# Fitting a nanobody to a DUF1488 family protein

An arginine projects from a helix of the target, a DUF1488 family protein from Ancylobacter, offering both a charged tip and a long hydrocarbon stem. Beside it lie several small helical alanines, and beyond them a loop near the end of the chain.

Target sequence: MSDHHAGRGPDDMLQRRAVRFGVRGPQDIIDCFVSWDALDQLEGGGPAVNTSDRLARFERHRPAIEAAAMAKCRVTDAQPEAILLEASDVKPGTV

Starting nanobody: QVQLVESGGGLVQAGGSLRLSCAASGYTSSIDVMGWFRQAPGKEREGVAAMAVEVPITLYADSVKGRFTISRDKGKNTVYLQMDSLKPEDTATYYCAAYYTTLGYDDDIQWGQGTQVTVSS

The predicted pose of the binder on its target:
């Protein structure tokens, strides 16, 4: 295992309304994005007020977000250009 | 490290439902993700569903979205896969998996022995 962050990000991507980061895939580092809405749902305290606040929220949940991205890579049927963690992926366990 | 015991597989007609269970025991405190994979004869093992332990994130293969639901007992390391509207193409051996994420793809994945699901038309 090299660096914790796979040498990429986090970067707040305003046009995508997501935070970009990287995880190590089977061959290369894979671009990953967690949407602003997903981050807000994980934090639970309303929308982040600026980029600094959003990146702080990312850092608080970073190990879990990276684990989820790697898990999504493994359940994705086709290898996508990037792994997206969206608000629809954020659901409390039904039980 | 960890032992994973699956149950709940069987034979069911198309359109039917099954609920798979996976109980984790042993060295469970550092599991970050639990999930399900499946492998049909002559095919590669593929991921079906996964859930993170520490955040409320659940993930599904496109082929099962809306039909399968992964869930977990609070306070226990038991994960479930509710499979509804089953189709013959869901026929496979289903494997429980536990992930110890150390921030790399070479993280150790622990597998169960598998449970057979057969969906007849």
């Amino acid at each position: 295992m090299s660096d914790h962050h796979a040498g990429r990000g986090p970067d707040d991507m305003l046009q995508r309304r997501a935070v970009r980061f990287g995880v190590r895939g089977p061959q290369d580092i894979i671009d990953c994005f967690v949407s602003w809405d997903a981050l807000d749902q994980l934090e639970g305290g309303g929308p982040a007020v600026n980029t600094s606040d959003r990146l702080a929220r990312f850092e608080r949940h970073r190990p879990a977000i990276e684990a989820a991205a790697m898990a999504k890579c493994r359940v994705t049927d086709a290898q996508p250009e990037a792994i997206l963690l969206e608000a629809s992926d954020v659901k409390p366990g039904t039980v | 490290q960890v032992q994973l015991v699956e149950s709940g597989g069987g034979l069911v007609q198309a359109g039917g439902s099954l609920r798979l269970s996976c109980a984790a025991s042993g060295y469970t405190s550092s599991i970050d993700v639990m999930g399900w994979f499946r492998q049909a004869p002559g095919k590669e093992r593929e991921g079906v569903a996964a859930m993170a332990v520490e955040v409320p994130i659940t993930l599904y293969a496109d082929s099962v979205k809306g039909r399968f639901t992964i869930s977990r007992d609070k306070g226990k390391n038991t994960v479930y896969l509710q499979m509804d509207s089953l189709k013959p193409e869901d026929t496979a051996t289903y494997y429980c998996a536990a992930y110890y994420t150390t921030l790399g793809y070479d993280d150790d994945i622990q597998w169960g022995q598998g449970t057979q699901v057969t969906v007849s038309s």

All structures and outcomes here are computed rather than measured, with effects on binding estimated from modelled interfaces. Residues are numbered sequentially along each chain, not by an antibody scheme. Mutations are always in the binder, and each round builds on the working design, the best so far.

At the start, the binder's CDR2 lies against target L42 and the helical alanines, and makes backbone hydrogen bonds with target D89 and K91. CDR1 touches the alanines too, while Y99, Y105 and I109 of CDR3 gather around the arginine, target R74.

## The helix under CDR1 and CDR3

What happens in round 1, with V to A at position 33 and T to V at position 101? Predicted binding is essentially unchanged, and the starting design stays. In CDR1, V33 rests on target A67 and A71, whereas alanine only grazes A67. In CDR3, valine keeps the threonine's contact with target A67 and adds M70. A small loss and a small gain of packing may cancel.

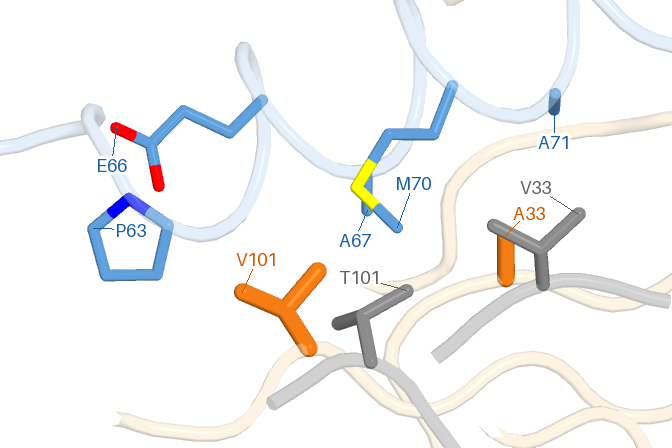
T to V at position 101 and V to A at position 33, with old side chains gray, new ones orange, and target residues, including A67, M70 and A71, blue. Here and below, any dashes link polar atoms that lie close in one sampled model; the discussion ignores those that don't recur across predictions.

How does round 2 fare with Y to L at position 99 alone? It scores about level with the working design and is not kept. The tyrosine lies against target R74, which leucine hardly reaches, so this ring's contact appears dispensable.

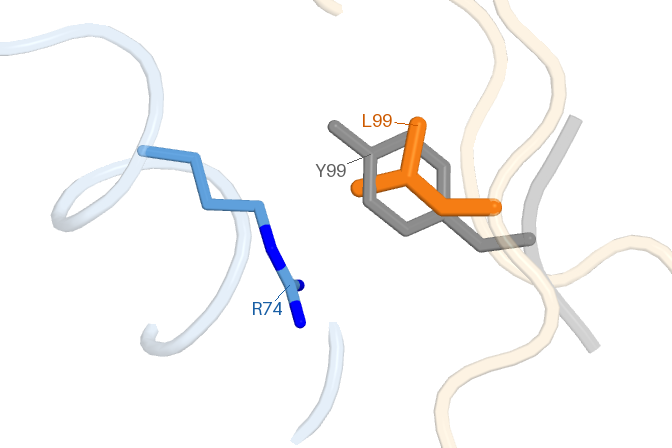
Y to L at position 99, beside target R74.

## CDR2 and the surfaces around it

Round 3 pairs V to M at position 55 with Y to N at position 105. What follows? Predicted binding is greatly reduced, and the pair is dropped. V55 sat against target L42 and A64, while Y105 touched target G25, P26 and R74 and made a backbone hydrogen bond to R74. The variant has no reliable pose. Methionine may be too long, or asparagine too small to replace the ring.

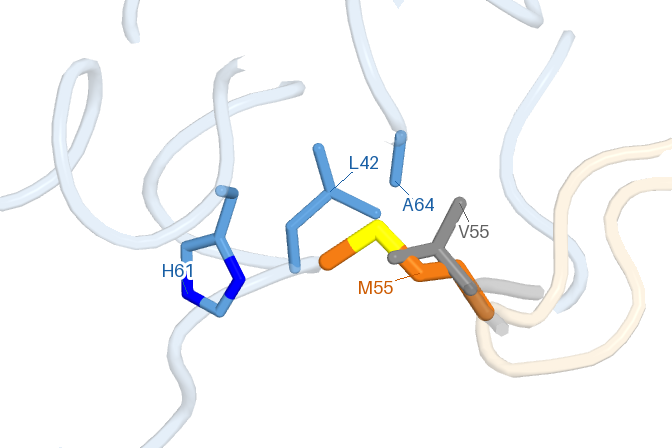
V to M at position 55, near target L42, H61 and A64.

What of V to I at position 55 and L to R at position 59, in round 4? The variant scores far below the working design and is set aside. L59 lay among target A68, A71, K72 and D89. Arginine would bring a positive charge close to that lysine, and isoleucine might crowd target L42 and A64, but the modelled complex is too uncertain to test either idea.

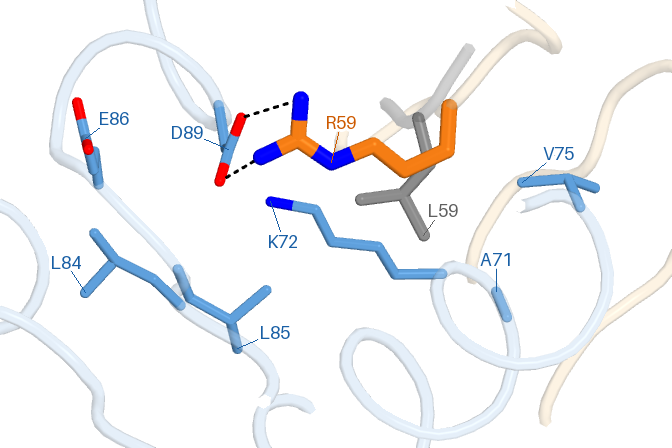
L to R at position 59, with target residues including A71, K72 and D89.

Round 5 combines T to I at position 58 with Y to L at position 99. How does it compare? Predicted binding is improved, and both mutations enter the working design. I58 keeps the backbone hydrogen bond to target D89 and adds packing against K91, plausibly along the lysine's hydrocarbon stem. L99 settles on target A71 instead of R74, and binder D108 gains a salt bridge to R74. Since L99 alone made little difference, isoleucine appears to supply the gain, at least alongside that leucine.

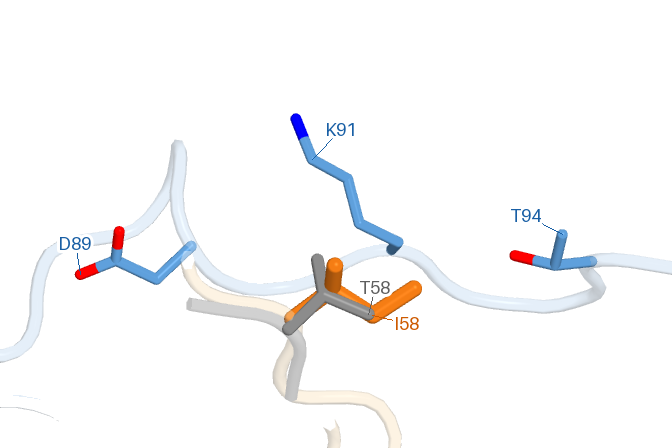
T to I at position 58, beside target D89, K91 and T94.

## The terminal loop and the arginine

What do I to T at position 58 and D to Y at position 108 do in round 6? They are expected to reduce affinity and are not kept. Threonine holds the backbone bond to target D89 but lets go of K91, and tyrosine gives up the salt bridge without finding a lasting partner. Binder L99 also leaves target A71, and binder Y105 loses its packing and hydrogen bond with target R74.

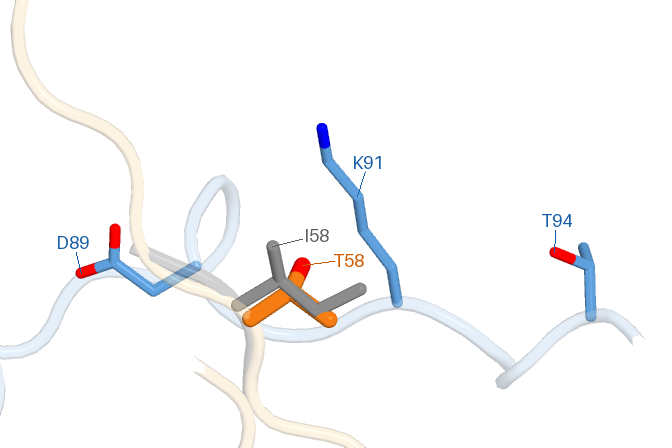
I to T at position 58, beside target D89, K91 and T94.

And round 7, with I to T at position 58 and D to W at position 108? This pair scores below the working design, which stands. The packing on target K91 and the salt bridge disappear again, and tryptophan makes no consistent contact. Binder L59 gains target A68, but binder D32 leaves target A67 and framework F37 leaves target R74. Neither aromatic ring seems to substitute for a polar partner to the arginine.

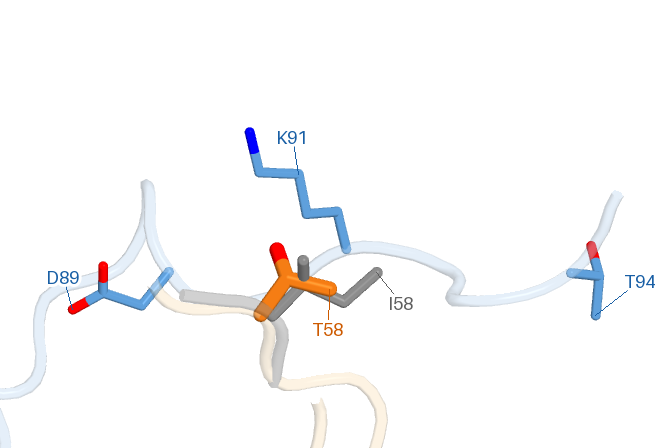
I to T at position 58, with target D89, K91 and T94 around it.

In round 8, what comes of D to N at position 108 alone? Predicted binding is reduced, so aspartate stays. Asparagine has nearly the same shape but no charge, and the salt bridge to target R74 becomes a hydrogen bond. In this version of the binder, the charge appears to be worth something.

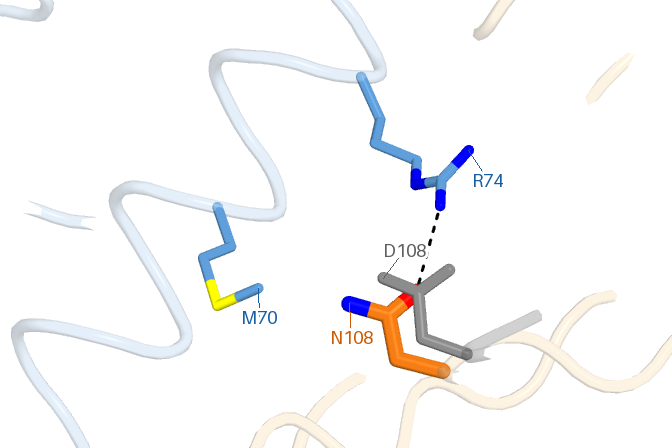
D to N at position 108, near target M70 and R74.

## CDR1 and CDR2 along the helical face

Round 9 makes D to R at position 32 and I to L at position 57. What is the result? Predicted binding falls sharply, and neither is retained. D32 touched target A67, and I57 fitted among target L42, A68 and D89. With no dependable pose for the variant, the cause could be the charge reversal, the shifted branch point of leucine, or both.

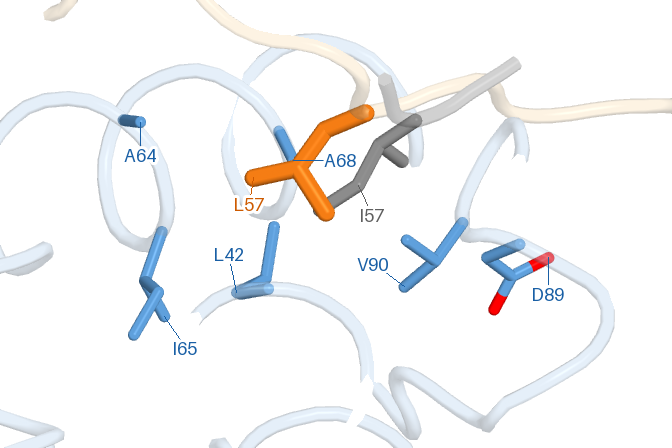
I to L at position 57, among target residues including L42, A68 and D89.

How do A to V at position 50 and L to F at position 59 fare in round 10? They are expected to hurt binding and are discarded. Valine presses on target A71 and V75, which alanine only brushed, and phenylalanine adds target A68 and L85 to leucine's contacts. Elsewhere, binder P56 trades packing on target L42 for K91, binder I57 gains target V90, binder L99 moves from target A71 to R74, and binder D32 leaves target A67. The added bulk may push the binder out of its better fit.

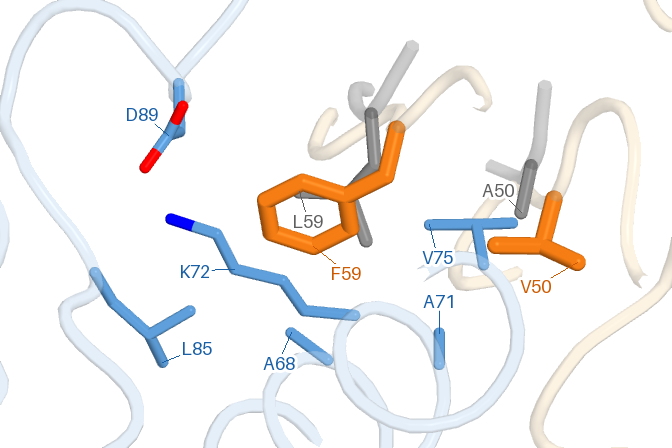
L to F at position 59 and A to V at position 50, with target residues including A68, A71, V75 and L85.

What about V to I at position 33 with I to G at position 58, in round 11? The pair scores far below the working design and is dropped. No trustworthy pose emerges. Glycine removes the side chain that met target K91 and may loosen the backbone bonded to target D89, while isoleucine could crowd target A67 and A71.

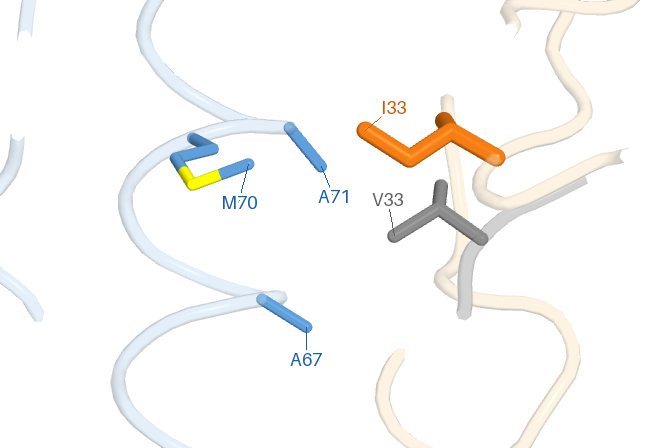
V to I at position 33, facing target A67, M70 and A71.

Round 12 brings D to L at position 32 and P to F at position 56. Where does it land? Predicted binding is greatly reduced, and the working design is unaltered. D32 met target A67, while P56 nestled against target L42 and P92 and shared a backbone hydrogen bond with K91. The variant cannot be placed with confidence, but replacing a compact, rigid proline with a large aromatic group could disturb the shape of CDR2.

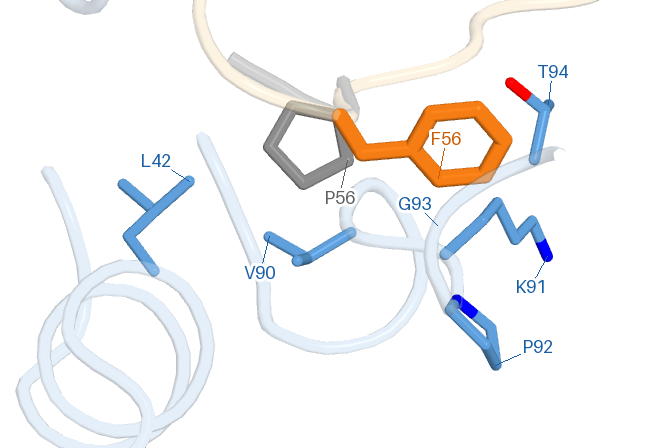
P to F at position 56, near target residues including L42, K91 and P92.

## From the arginine across to CDR2

What does I to L at position 109 do in round 13? It is expected to enhance affinity, and it joins the working design. Both side chains lie against target R74, so the contacts do not explain the gain. Leucine's branching may simply suit the arginine's stem better.

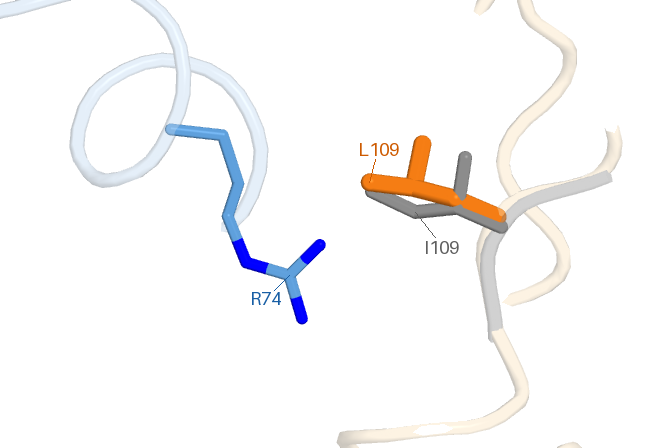
I to L at position 109, beside target R74.

How does round 14 turn out, with P to Y at position 56 and L to F at position 109? It scores far below the working design and is not kept. The proline lay on target L42 and P92, and the leucine on target R74, but the new pose is unresolved. As in round 12, an aromatic residue at position 56 accompanies a large loss, although a second mutation may share the blame each time.

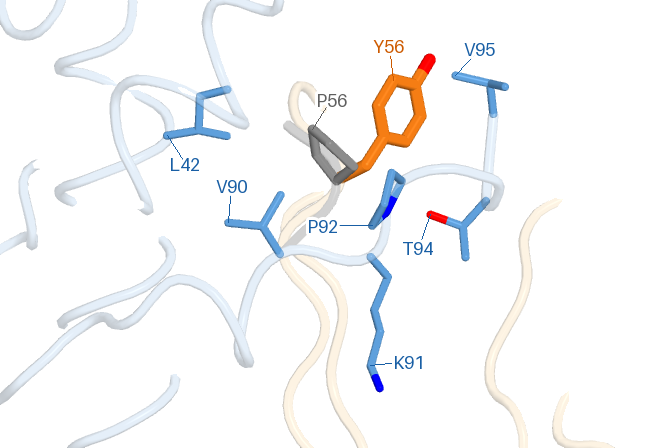
P to Y at position 56, with target residues including L42, K91, P92 and V95.

In round 15, what is the effect of I to T at position 58 with T to V at position 101? Predicted binding is reduced, and both are left behind. I58 by now reaches target T94 as well as K91, and threonine loses both while keeping the backbone bond to D89. Valine stays on target A67 but loses M70. Lost packing at either site could account for the decline.

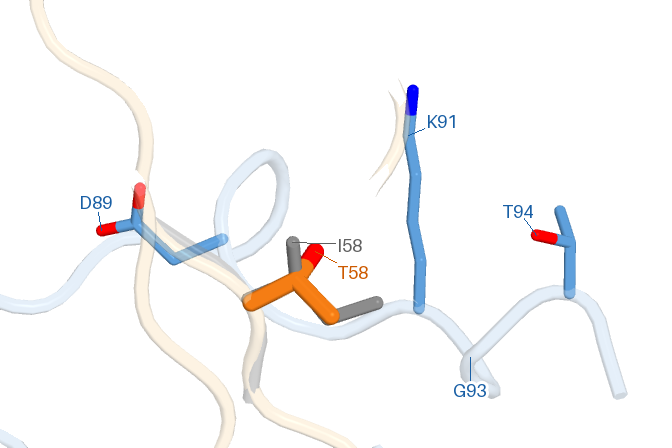
I to T at position 58, near target D89, K91, G93 and T94.

What follows from I to S at position 57 and I to Q at position 58, in round 16? They are expected to hurt binding severely and are discarded. I57 covered target L42 and A68, and I58 covered target K91 and T94. The variant has no credible pose, but making both residues polar probably strips CDR2 of much of its hydrophobic grip.

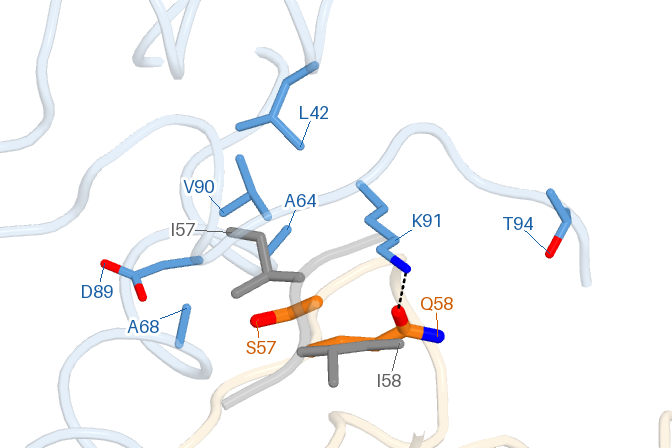
I to S at position 57 and I to Q at position 58, with target residues including L42, A68, K91 and T94.

## Around target M70, A71 and R74

Round 17 joins L to F at position 99 with T to V at position 101. How does it score? It falls below the working design, which is retained. Phenylalanine keeps target A71 and adds R74, while valine touches target A67 and M70 just as threonine did. These contacts offer no clear reason for the loss.

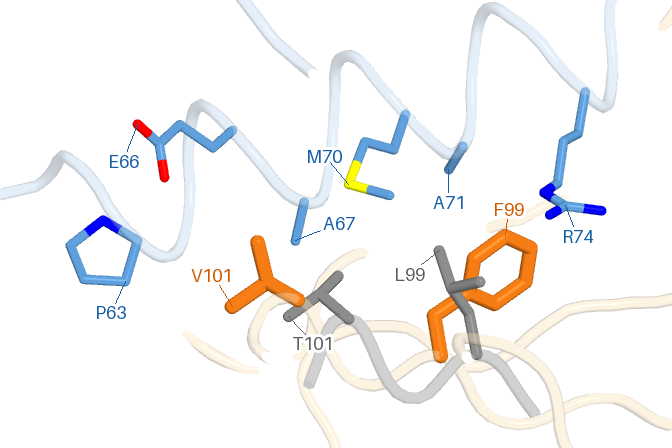
T to V at position 101 and L to F at position 99, with target residues including A67, M70, A71 and R74.

What happens in round 18, with V to A at position 33 and D to N at position 108? Predicted binding is improved, and both are carried forward. Alanine leaves target A67 and only skims A71, and asparagine swaps the salt bridge to target R74 for a hydrogen bond. Meanwhile, binder L99 and Y105 both gain packing on target M70. Asparagine alone scored lower in round 8, and alanine was part of a neutral pair in round 1, so context seems to matter. Perhaps the smaller residue lets CDR3, now carrying L109, settle against the helix, but neither mutation can be credited alone.

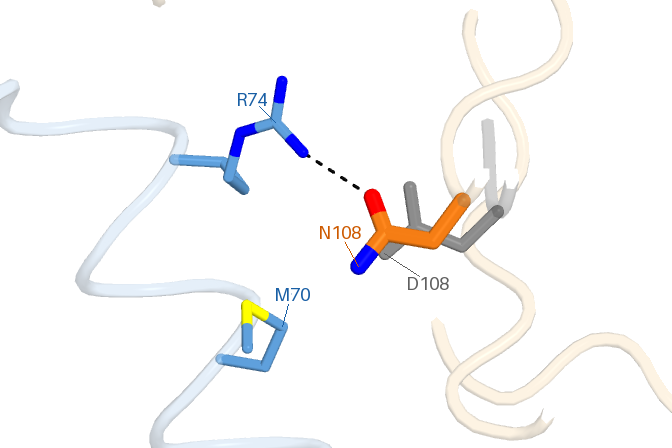
D to N at position 108, beside target M70 and R74.

## The whole interface

The design from round 18 is the best overall and scores far above the start, with a confidently predicted interface. It carries V to A at position 33, T to I at position 58, Y to L at position 99, D to N at position 108 and I to L at position 109.

Final nanobody: QVQLVESGGGLVQAGGSLRLSCAASGYTSSIDAMGWFRQAPGKEREGVAAMAVEVPIILYADSVKGRFTISRDKGKNTVYLQMDSLKPEDTATYYCAALYTTLGYDDNLQWGQGTQVTVSS

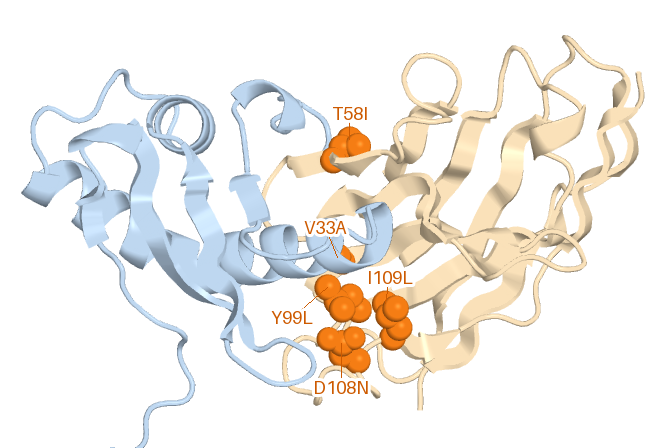
The whole final complex, with the target pale blue, the binder pale orange, and side chains that differ from the start as orange spheres.

The predictions favor a hydrophobic CDR2 built from moderately sized side chains. Binder V55, P56 and I57 cluster on target L42, and binder L59 lies across target A71, K72 and D89. Positions 56 and 58 make backbone hydrogen bonds with target K91 and D89, and isoleucine at 58 adds packing that threonine lacks.

Around target R74, they favor packing from binder F37, Y105 and a leucine at 109, with a small polar partner at 108. Aspartate scores better there in the design with V33 and I109, while asparagine serves in the best design, with A33 and L109. Binder L99 and T101 cover the neighboring helix at target A67, M70 and A71.

The predictions weigh against aromatic residues at 56 or 108, polar replacements at 57 and 58, and extra bulk or positive charge at 59, although all these warnings come from paired mutations. Larger side chains can touch more of this target and still score lower, so a close fit appears to matter more than added surface.